Target, ribosomal RNA large subunit methyltransferase H from bacteria: MKLKLLAVGKIKREAFQNLADEYERRIRHFHPLEVVEIPDEKVNDRADIPKILEKEALRVEKQLKRDAYLIVLDEKGEQWSSVDLAWELGRLFQEPVSEIAFLIGGAFGIADSLKQQAKVRLSLSKLTLPHQLARVLTLEQLYRALTILKNVPYHHE

Starting minibinder, 87 residues: GDEDEDEEEDEELAEDVELLLELLMTMLEFFMENNPGGNAPIAAALQALRKKVKKLKAMLAAGGDAGEIYYWAPSLLERMLSLLSSQ

Here is the predicted structure of the unmutated complex.
Amino acid sequence: MKLKLLAVGKIKREAFQNLADEYERRIRHFHPLEVVEIPDEKVNDRADIPKILEKEALRVEKQLKRDAYLIVLDEKGEQWSSVDLAWELGRLFQEPVSEIAFLIGGAFGIADSLKQQAKVRLSLSKLTLPHQLARVLTLEQLYRALTILKNVPYHHE
Amino acid sequence: GDEDEDEEEDEELAEDVELLLELLMTMLEFFMENNPGGNAPIAAALQALRKKVKKLKAMLAAGGDAGEIYYWAPSLLERMLSLLSSQ
């Protein structure tokens, strides 16, 4: 079982990239994690947004396994506590799925086809967050959930 | 023994809290740089939150209770996000 973070676009601010790298390193101490940056598309004409979202979706789909448990970040999604996220990860680690995949969309969101595939639409905030912030916050929340999951039983072996 | 394990857990928690406070500082600096200058109430509120995070960082560096600081950090994040949503 692997955790996967799929993010459409790049982190532009070095300070956010450094934080993302550090949380990734800390997560990997507890669990395998793959982070995949999906190339985004430039928008020259707003009328092209639906085609851009579908192109981005095709790139995302190439990085997903068929049995992936897909969680998309969506400001209109469910808001979970850190304990809720930890509990759900613990449940999923015992199931016969090959990966748990978190998806952060690009500047114009996520194609409806991907939202329809998602097992969960998860909200970090009711705000639409800037991409690089959503990415760092997702990594912090994953790390926090893993520390909760691994420390709740207080195993000392 | 048990005292050694407690010290290692306290050090790990302090490192985790330090990273979280750095995240909060980076977020605050980002939003302060991107505040469109003419929104003085938002700028003042961001500056107040920055002072609070700086105080927590100083308390942690001085050997303050990392568990207590960890308890407060999620609420600071929520306050920051709520402040930005009030625009």

The site is largely helical. Target F16, L19, L133 and V136 offer nonpolar surface, with charged R13, R26, E140 and R144 around them and a loop running from V152 to H156. The binder meets it mainly with helix 1, helped by helix 3. All structures and binding outcomes here are computed, and none is measured. Each variant is compared with the parent sequence, the best design up to that point.

## Variant 1: L20A

Binder L20 rests against target E140. L20A is predicted to weaken binding. Alanine only grazes target Y23 and Y154, so the shorter side chain probably leaves space unfilled.

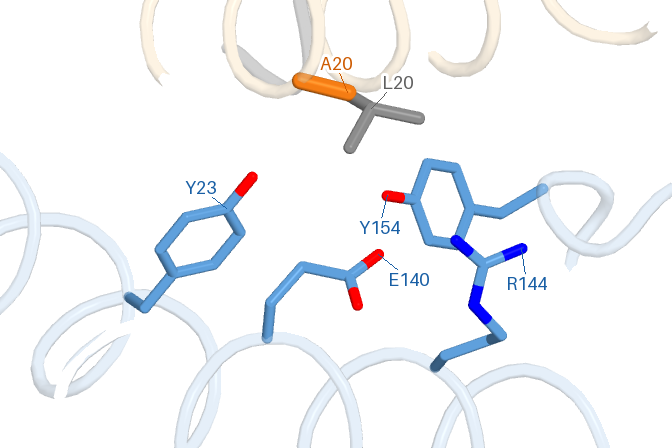
L20A with target Y23, E140, R144 and Y154; close-ups show old side chains in gray, new ones in orange and target residues in blue. These views use one predicted model apiece and draw its polar contacts as dashes; the text counts only contacts that most of the models share.

## Variant 2: D16S

Binder D16 forms a salt bridge with target R26 and lies against Y143, hydrogen-bonding to it. The D16S variant keeps its predicted affinity, roughly, and is not adopted. Serine hydrogen-bonds to both residues and meets target Y154, while binder F31 gains contact with target P130. A small hydroxyl apparently can stand in for the charge.

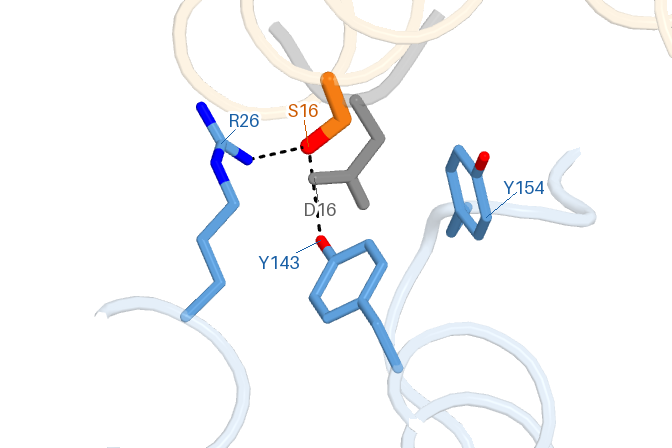
D16S with target R26, Y143 and Y154.

## Variant 3: L19V/M27D/S85V

Binder L19 lies against target E22, Y23 and R26, binder M27 against target L133, and binder S85 against target L127. The predicted binding outlook is strongly negative. The model cannot place this variant reliably, so its contacts are unknown. Putting a charge beside nonpolar L133 could be costly, as could shortening the leucine.

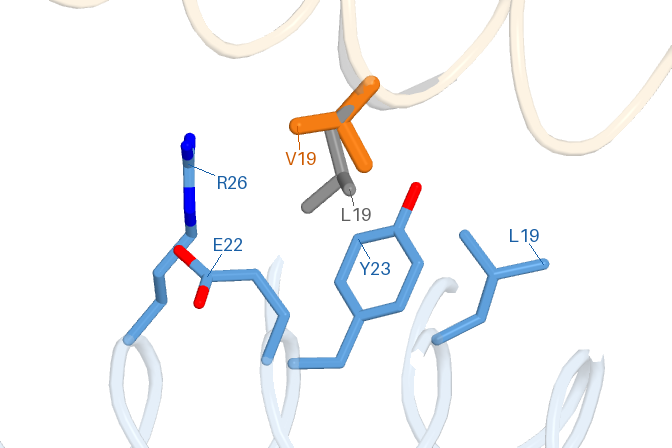
L19V, overlaid on the parent's pose, with target L19, E22, Y23 and R26.

## Variant 4: M27V/F30S/E33Q

Binder M27 touches target L133, binder F30 sits against target R13, F16 and P130, and binder E33 pairs with target R13. Together the substitutions greatly weaken modelled binding. V27 reaches target F16 and L133, and S30 touches F16 and hydrogen-bonds to R13, but Q33 only brushes that arginine. Losing both an aromatic ring and a salt bridge probably outweighs the new contacts.

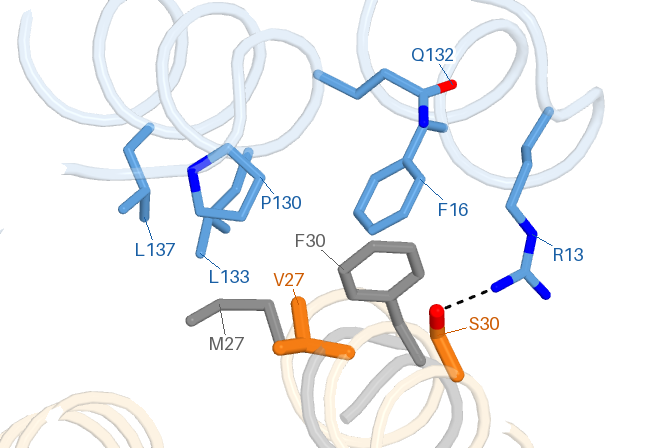
F30S and M27V with target R13, F16, P130 and L133.

## Variant 5: L20S/F30L/L77I

Binder L20 meets target E140, binder F30 covers target R13, F16 and P130, and binder L77 skims target L137. This variant loses much of its predicted affinity. L30 retains only target F16, while S20 and I77 make glancing contacts. Reduced nonpolar coverage is a plausible cause, though no single substitution can be blamed.

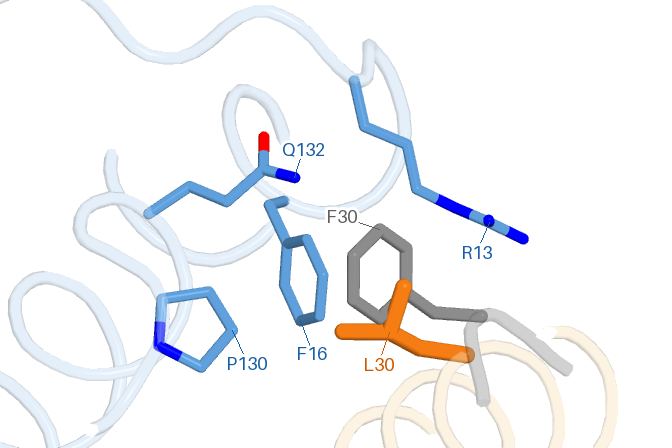
F30L with target R13, F16, P130 and Q132.

## Variant 6: E5Q/L84N

Binder E5 has no persistent target contact, and binder L84 only grazes target L127. The computed outlook is about neutral, and the parent sequence stays. Q5 remains unengaged and N84 brushes target T128. Both positions seem peripheral enough to tolerate these changes.

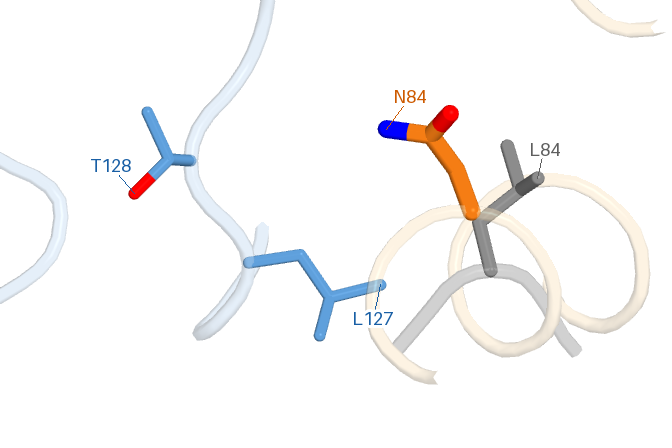
L84N with target L127 and T128.

## Variant 7: E15D/L23F/E33M

Binder E15 skims target R26, binder L23 nestles against target L19, V136 and E140, and binder E33 forms the salt bridge with target R13. These substitutions are predicted to weaken binding sharply. D15 hydrogen-bonds to R26 through its backbone, and F23 trades E140 for target L133 and L137. M33 cannot form the salt bridge. That loss, or a ring too bulky for the leucine's place, may explain the result.

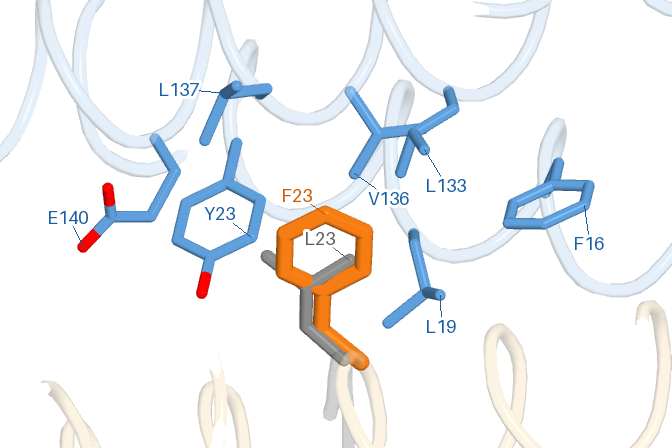
L23F with target L19, L133, V136, L137 and E140.

## Variant 8: E5D

Binder E5 makes no lasting contact with the target. The E5D variant holds about the same predicted affinity and is not carried forward. Aspartate is equally unengaged and preserves the charge. Binder L20 loses its contact with target E140, which suggests that this particular contact is dispensable.

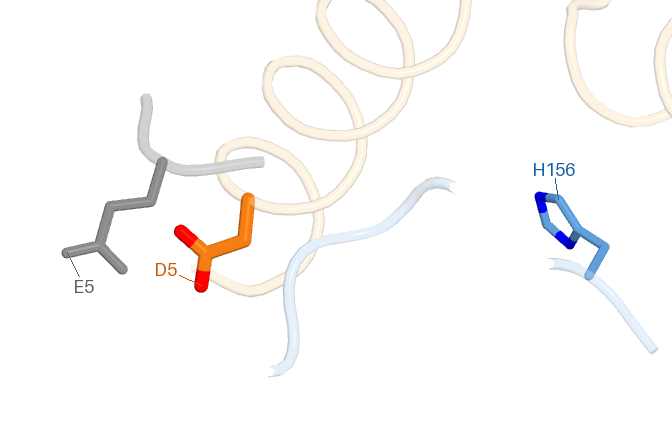
E5D with target H156.

## Variant 9: D16N/F30L

Binder D16 engages target R26 and Y143, while binder F30 lies against target R13, F16 and P130. The modelled outlook is negative. N16 hydrogen-bonds to target R26, Y143 and the P153 backbone, and binder E12 and L13 gain loop contacts. However, L30 misses P130, and binder L20 leaves target E140. Since uncharged serine is tolerated at position 16, the lost ring is the likelier cause.

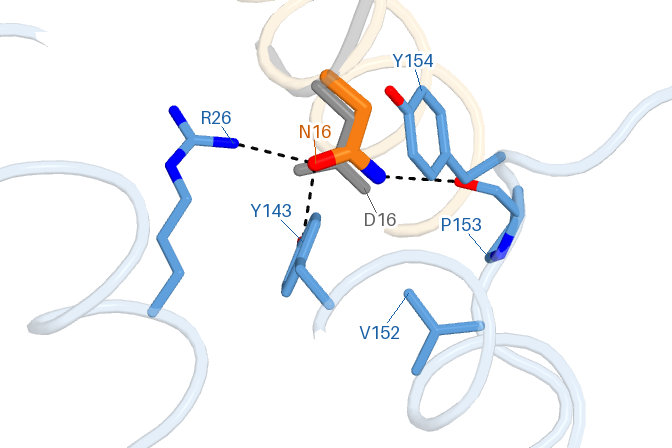
D16N with target R26, Y143, P153 and Y154.

## Variant 10: L19K

Binder L19 fits against target E22, Y23 and R26. L19K alone greatly weakens predicted binding. No dependable bound arrangement emerges. Although lysine might pair with target E22, it would also bring positive charge near R26 and replace a branched nonpolar group beside Y23. The position probably depends on hydrophobic fit.

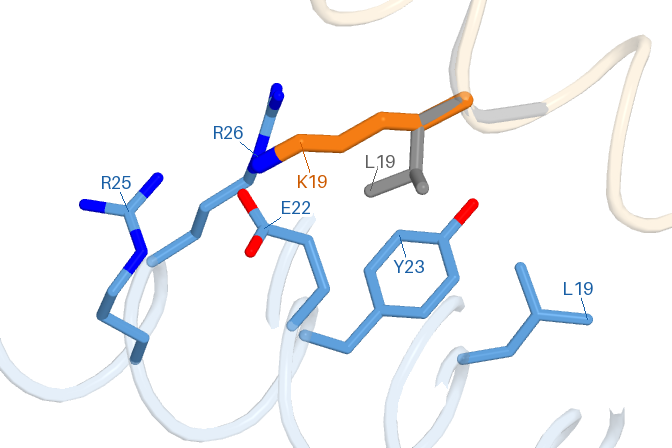
L19K, overlaid on the parent's pose, with target E22, Y23, R25 and R26.

## Variant 11: E15S/L84M

Binder E15 and L84 lightly touch target R26 and L127, respectively. The variant gains predicted affinity and becomes the parent sequence. S15 hydrogen-bonds to R26 through both side chain and backbone, whereas M84 still only skims L127. A short hydroxyl well placed for the arginine is the more visible explanation, but the substitutions are not tested separately.

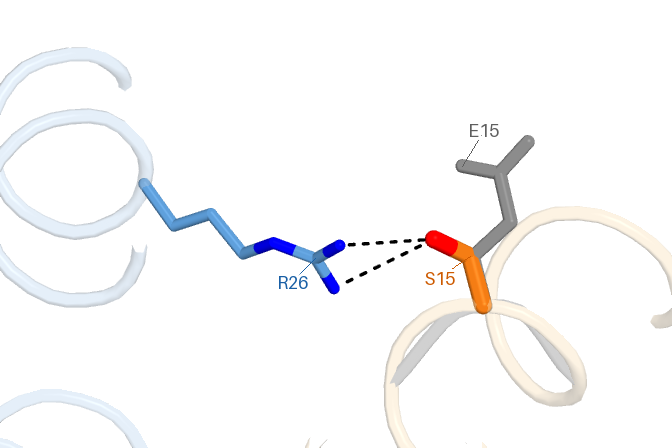
E15S with target R26.

## Variant 12: D6E/L23I/E33Y

Binder D6 has no stable target contact, binder L23 meets target L19, V136 and E140, and binder E33 pairs with target R13. The computed outlook is strongly negative. The complex is too uncertain for its contacts to be read. Tyrosine removes the charge facing R13, and isoleucine branches closer to the backbone than leucine, so either could disturb the fit.

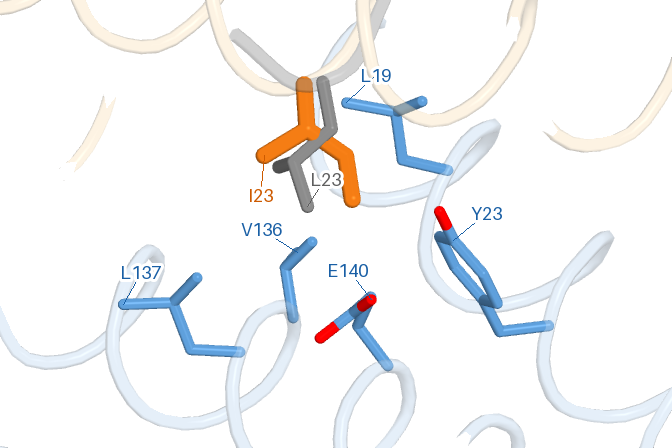
L23I with target L19, Y23, V136 and E140.

## Variant 13: E33F/Y70F/L81R

Binder E33 pairs with target R13, and binder Y70 hydrogen-bonds to target R144. Binder L81 brushes target S125, L127 and L129. The combination is expected to weaken binding greatly. F70 lies along target Y154, H155 and H156 but lacks the hydrogen-bonding hydroxyl, and neither F33 nor R81 holds a contact. The lost polar interactions may be responsible.

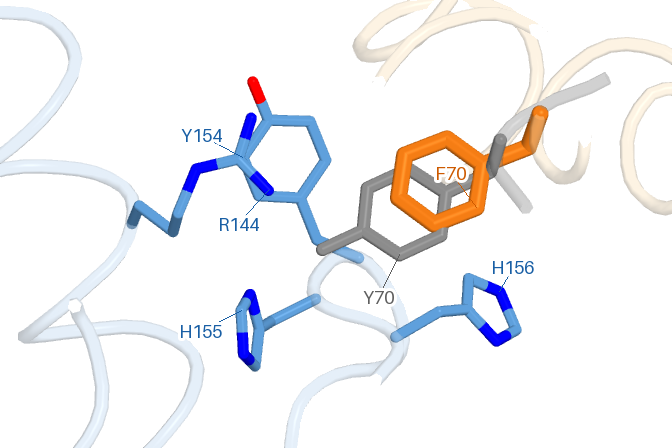
Y70F with target R144, Y154, H155 and H156.

## Variant 14: L19F/E22Y/F30Y

Binder L19 contacts target E22, Y23 and R26, binder E22 contacts target L19, and binder F30 contacts target R13, F16 and P130. The variant suffers a large loss of predicted affinity. Y22 and Y30 keep the same partners, but F19 exchanges target Y23 for target L19, and binder S15 loses its backbone bond to R26. Added bulk may shift the helix, although these modest contact changes do not fully explain the drop.

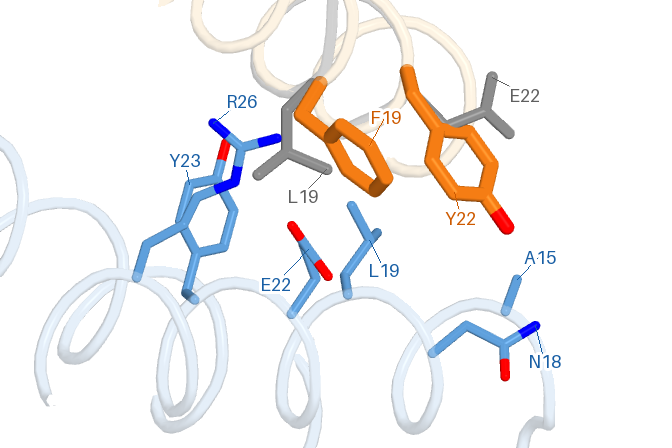
L19F and E22Y with target L19, E22, Y23 and R26.

## Variant 15: D16S

In the parent sequence, which now carries E15S/L84M, binder D16 still engages target R26 and Y143. The predicted outlook for D16S is positive, and it is carried forward. S16 hydrogen-bonds to Y143 and touches target Y154. Binder L13 gains target P153, and binder Y70 bonds to the target H156 backbone. The salt bridge goes, as do binder S15's backbone bond and binder L20's contact with target E140.

The smaller residue may let the binder settle toward the loop. The same substitution is about neutral in variant 2, so its effect appears to depend on the surrounding sequence.

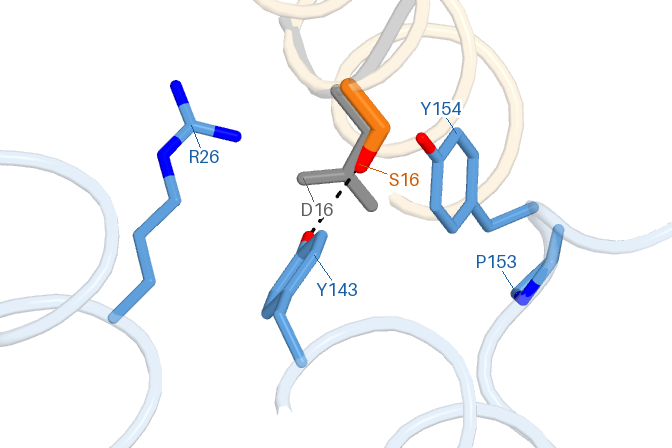
D16S with target R26, Y143, P153 and Y154.

## Variant 16: S16V/L19M

Binder S16 hydrogen-bonds to target Y143 and touches Y154, while binder L19 meets target E22, Y23 and R26. The pair sharply weakens modelled binding. V16 touches Y143 without a hydrogen bond, and both it and binder L13 lose Y154. M19 keeps the leucine's partners and adds target L19, and some contacts appear elsewhere. The missing hydroxyl may matter, as may exchanging leucine's shape for a more flexible chain.

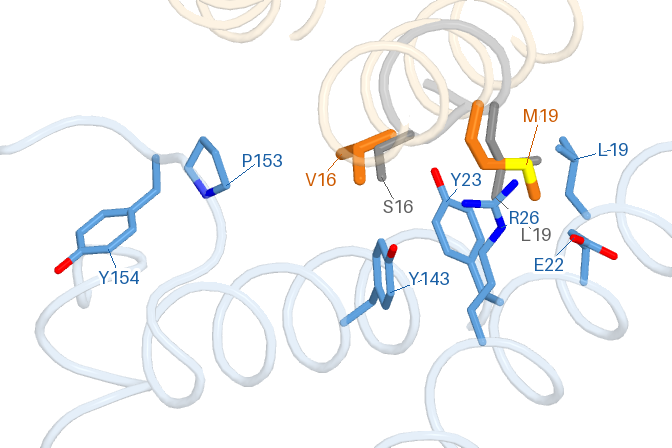
S16V and L19M with target E22, Y23, R26, Y143 and Y154.

## Variant 17: D4T/E78D/L81I

Binder D4 and E78 have no sustained target contacts, and binder L81 grazes target L127 and L129. This variant loses predicted affinity. T4 and D78 remain unengaged, I81 skims target S125, and binder L77 gains target L137. The contacts offer no clear explanation.

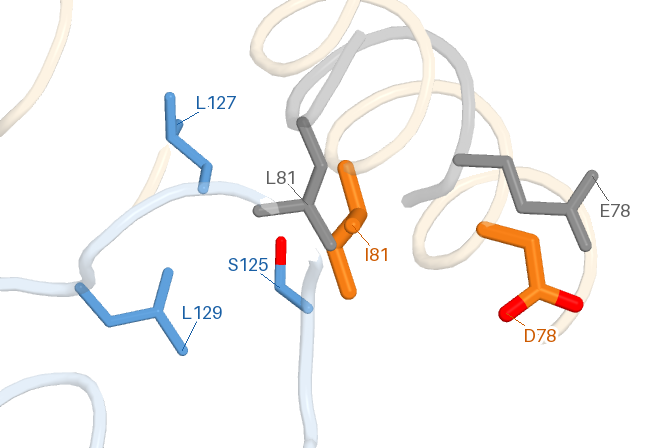
L81I and E78D with target S125, L127 and L129.

## Variant 18: E12F/P74L/E78D

Binder E12 just reaches target V152 and P153, while binder P74 and E78 make no regular target contact. The computed outlook is positive, and the variant becomes the parent sequence. F12 settles against target F30, Y143, T147 and V152, L74 brushes target R144, and D78 stays unengaged. Binder S16 and L20 gain packing against target Y143 and E140, respectively. The backbone of binder G67 bonds to target H156, while binder Y70 loses its bonds to R144 and H156.

An aromatic ring covering a largely nonpolar patch is the likeliest source of the gain. Replacing proline may also steady helix 3, and no variant separates these effects.

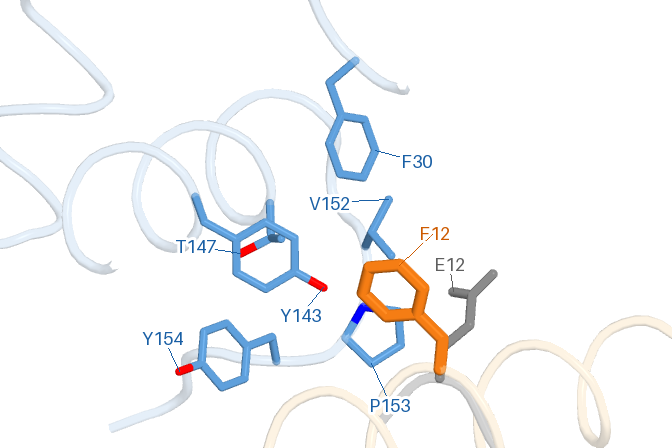
E12F with target F30, Y143, T147 and V152.

## The resulting design

Variant 18 is the best design overall, carrying E12F/E15S/D16S/P74L/E78D/L84M. It is predicted to bind far better than the starting sequence, and its modelled interface is confident.

Final sequence: GDEDEDEEEDEFLASSVELLLELLMTMLEFFMENNPGGNAPIAAALQALRKKVKKLKAMLAAGGDAGEIYYWALSLLDRMLSLMSSQ

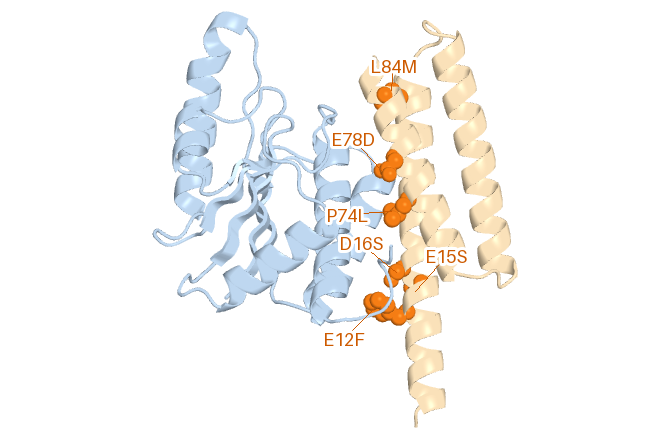
The final complex, with the target in pale blue, the binder in pale orange and side chains that differ from the start as orange spheres.

## What this target wants

The predictions favor a nonpolar face along binder helix 1. Leucine suits position 19, against target E22, Y23 and R26, and position 23, against target L19, V136 and E140. At position 20, leucine does better than alanine. Binder T26 meets target A15, F16 and L19, binder M27 and F31 cover target L133, and binder F30 spans target R13, F16 and P130. Phenylalanine at position 12 extends this face to target F30, Y143, T147 and V152.

The favored polar groups are serine at 15 for target R26, a small hydrogen-bonding residue at 16 for target Y143, and glutamate at 33 for target R13. From helix 3, binder G67 and Y70 engage the target's terminal loop and binder S85 meets target L127. Position 5 tolerates conservative changes.

The predictions argue most directly against lysine at binder position 19 and alanine at 20. Every variant that replaces binder L19, L23, M27, F30 or E33 also has poorer predicted binding, though most of that evidence comes from combined substitutions. Overall, the model favors preserving these side chains while refining the end of the interface around binder positions 12, 15 and 16.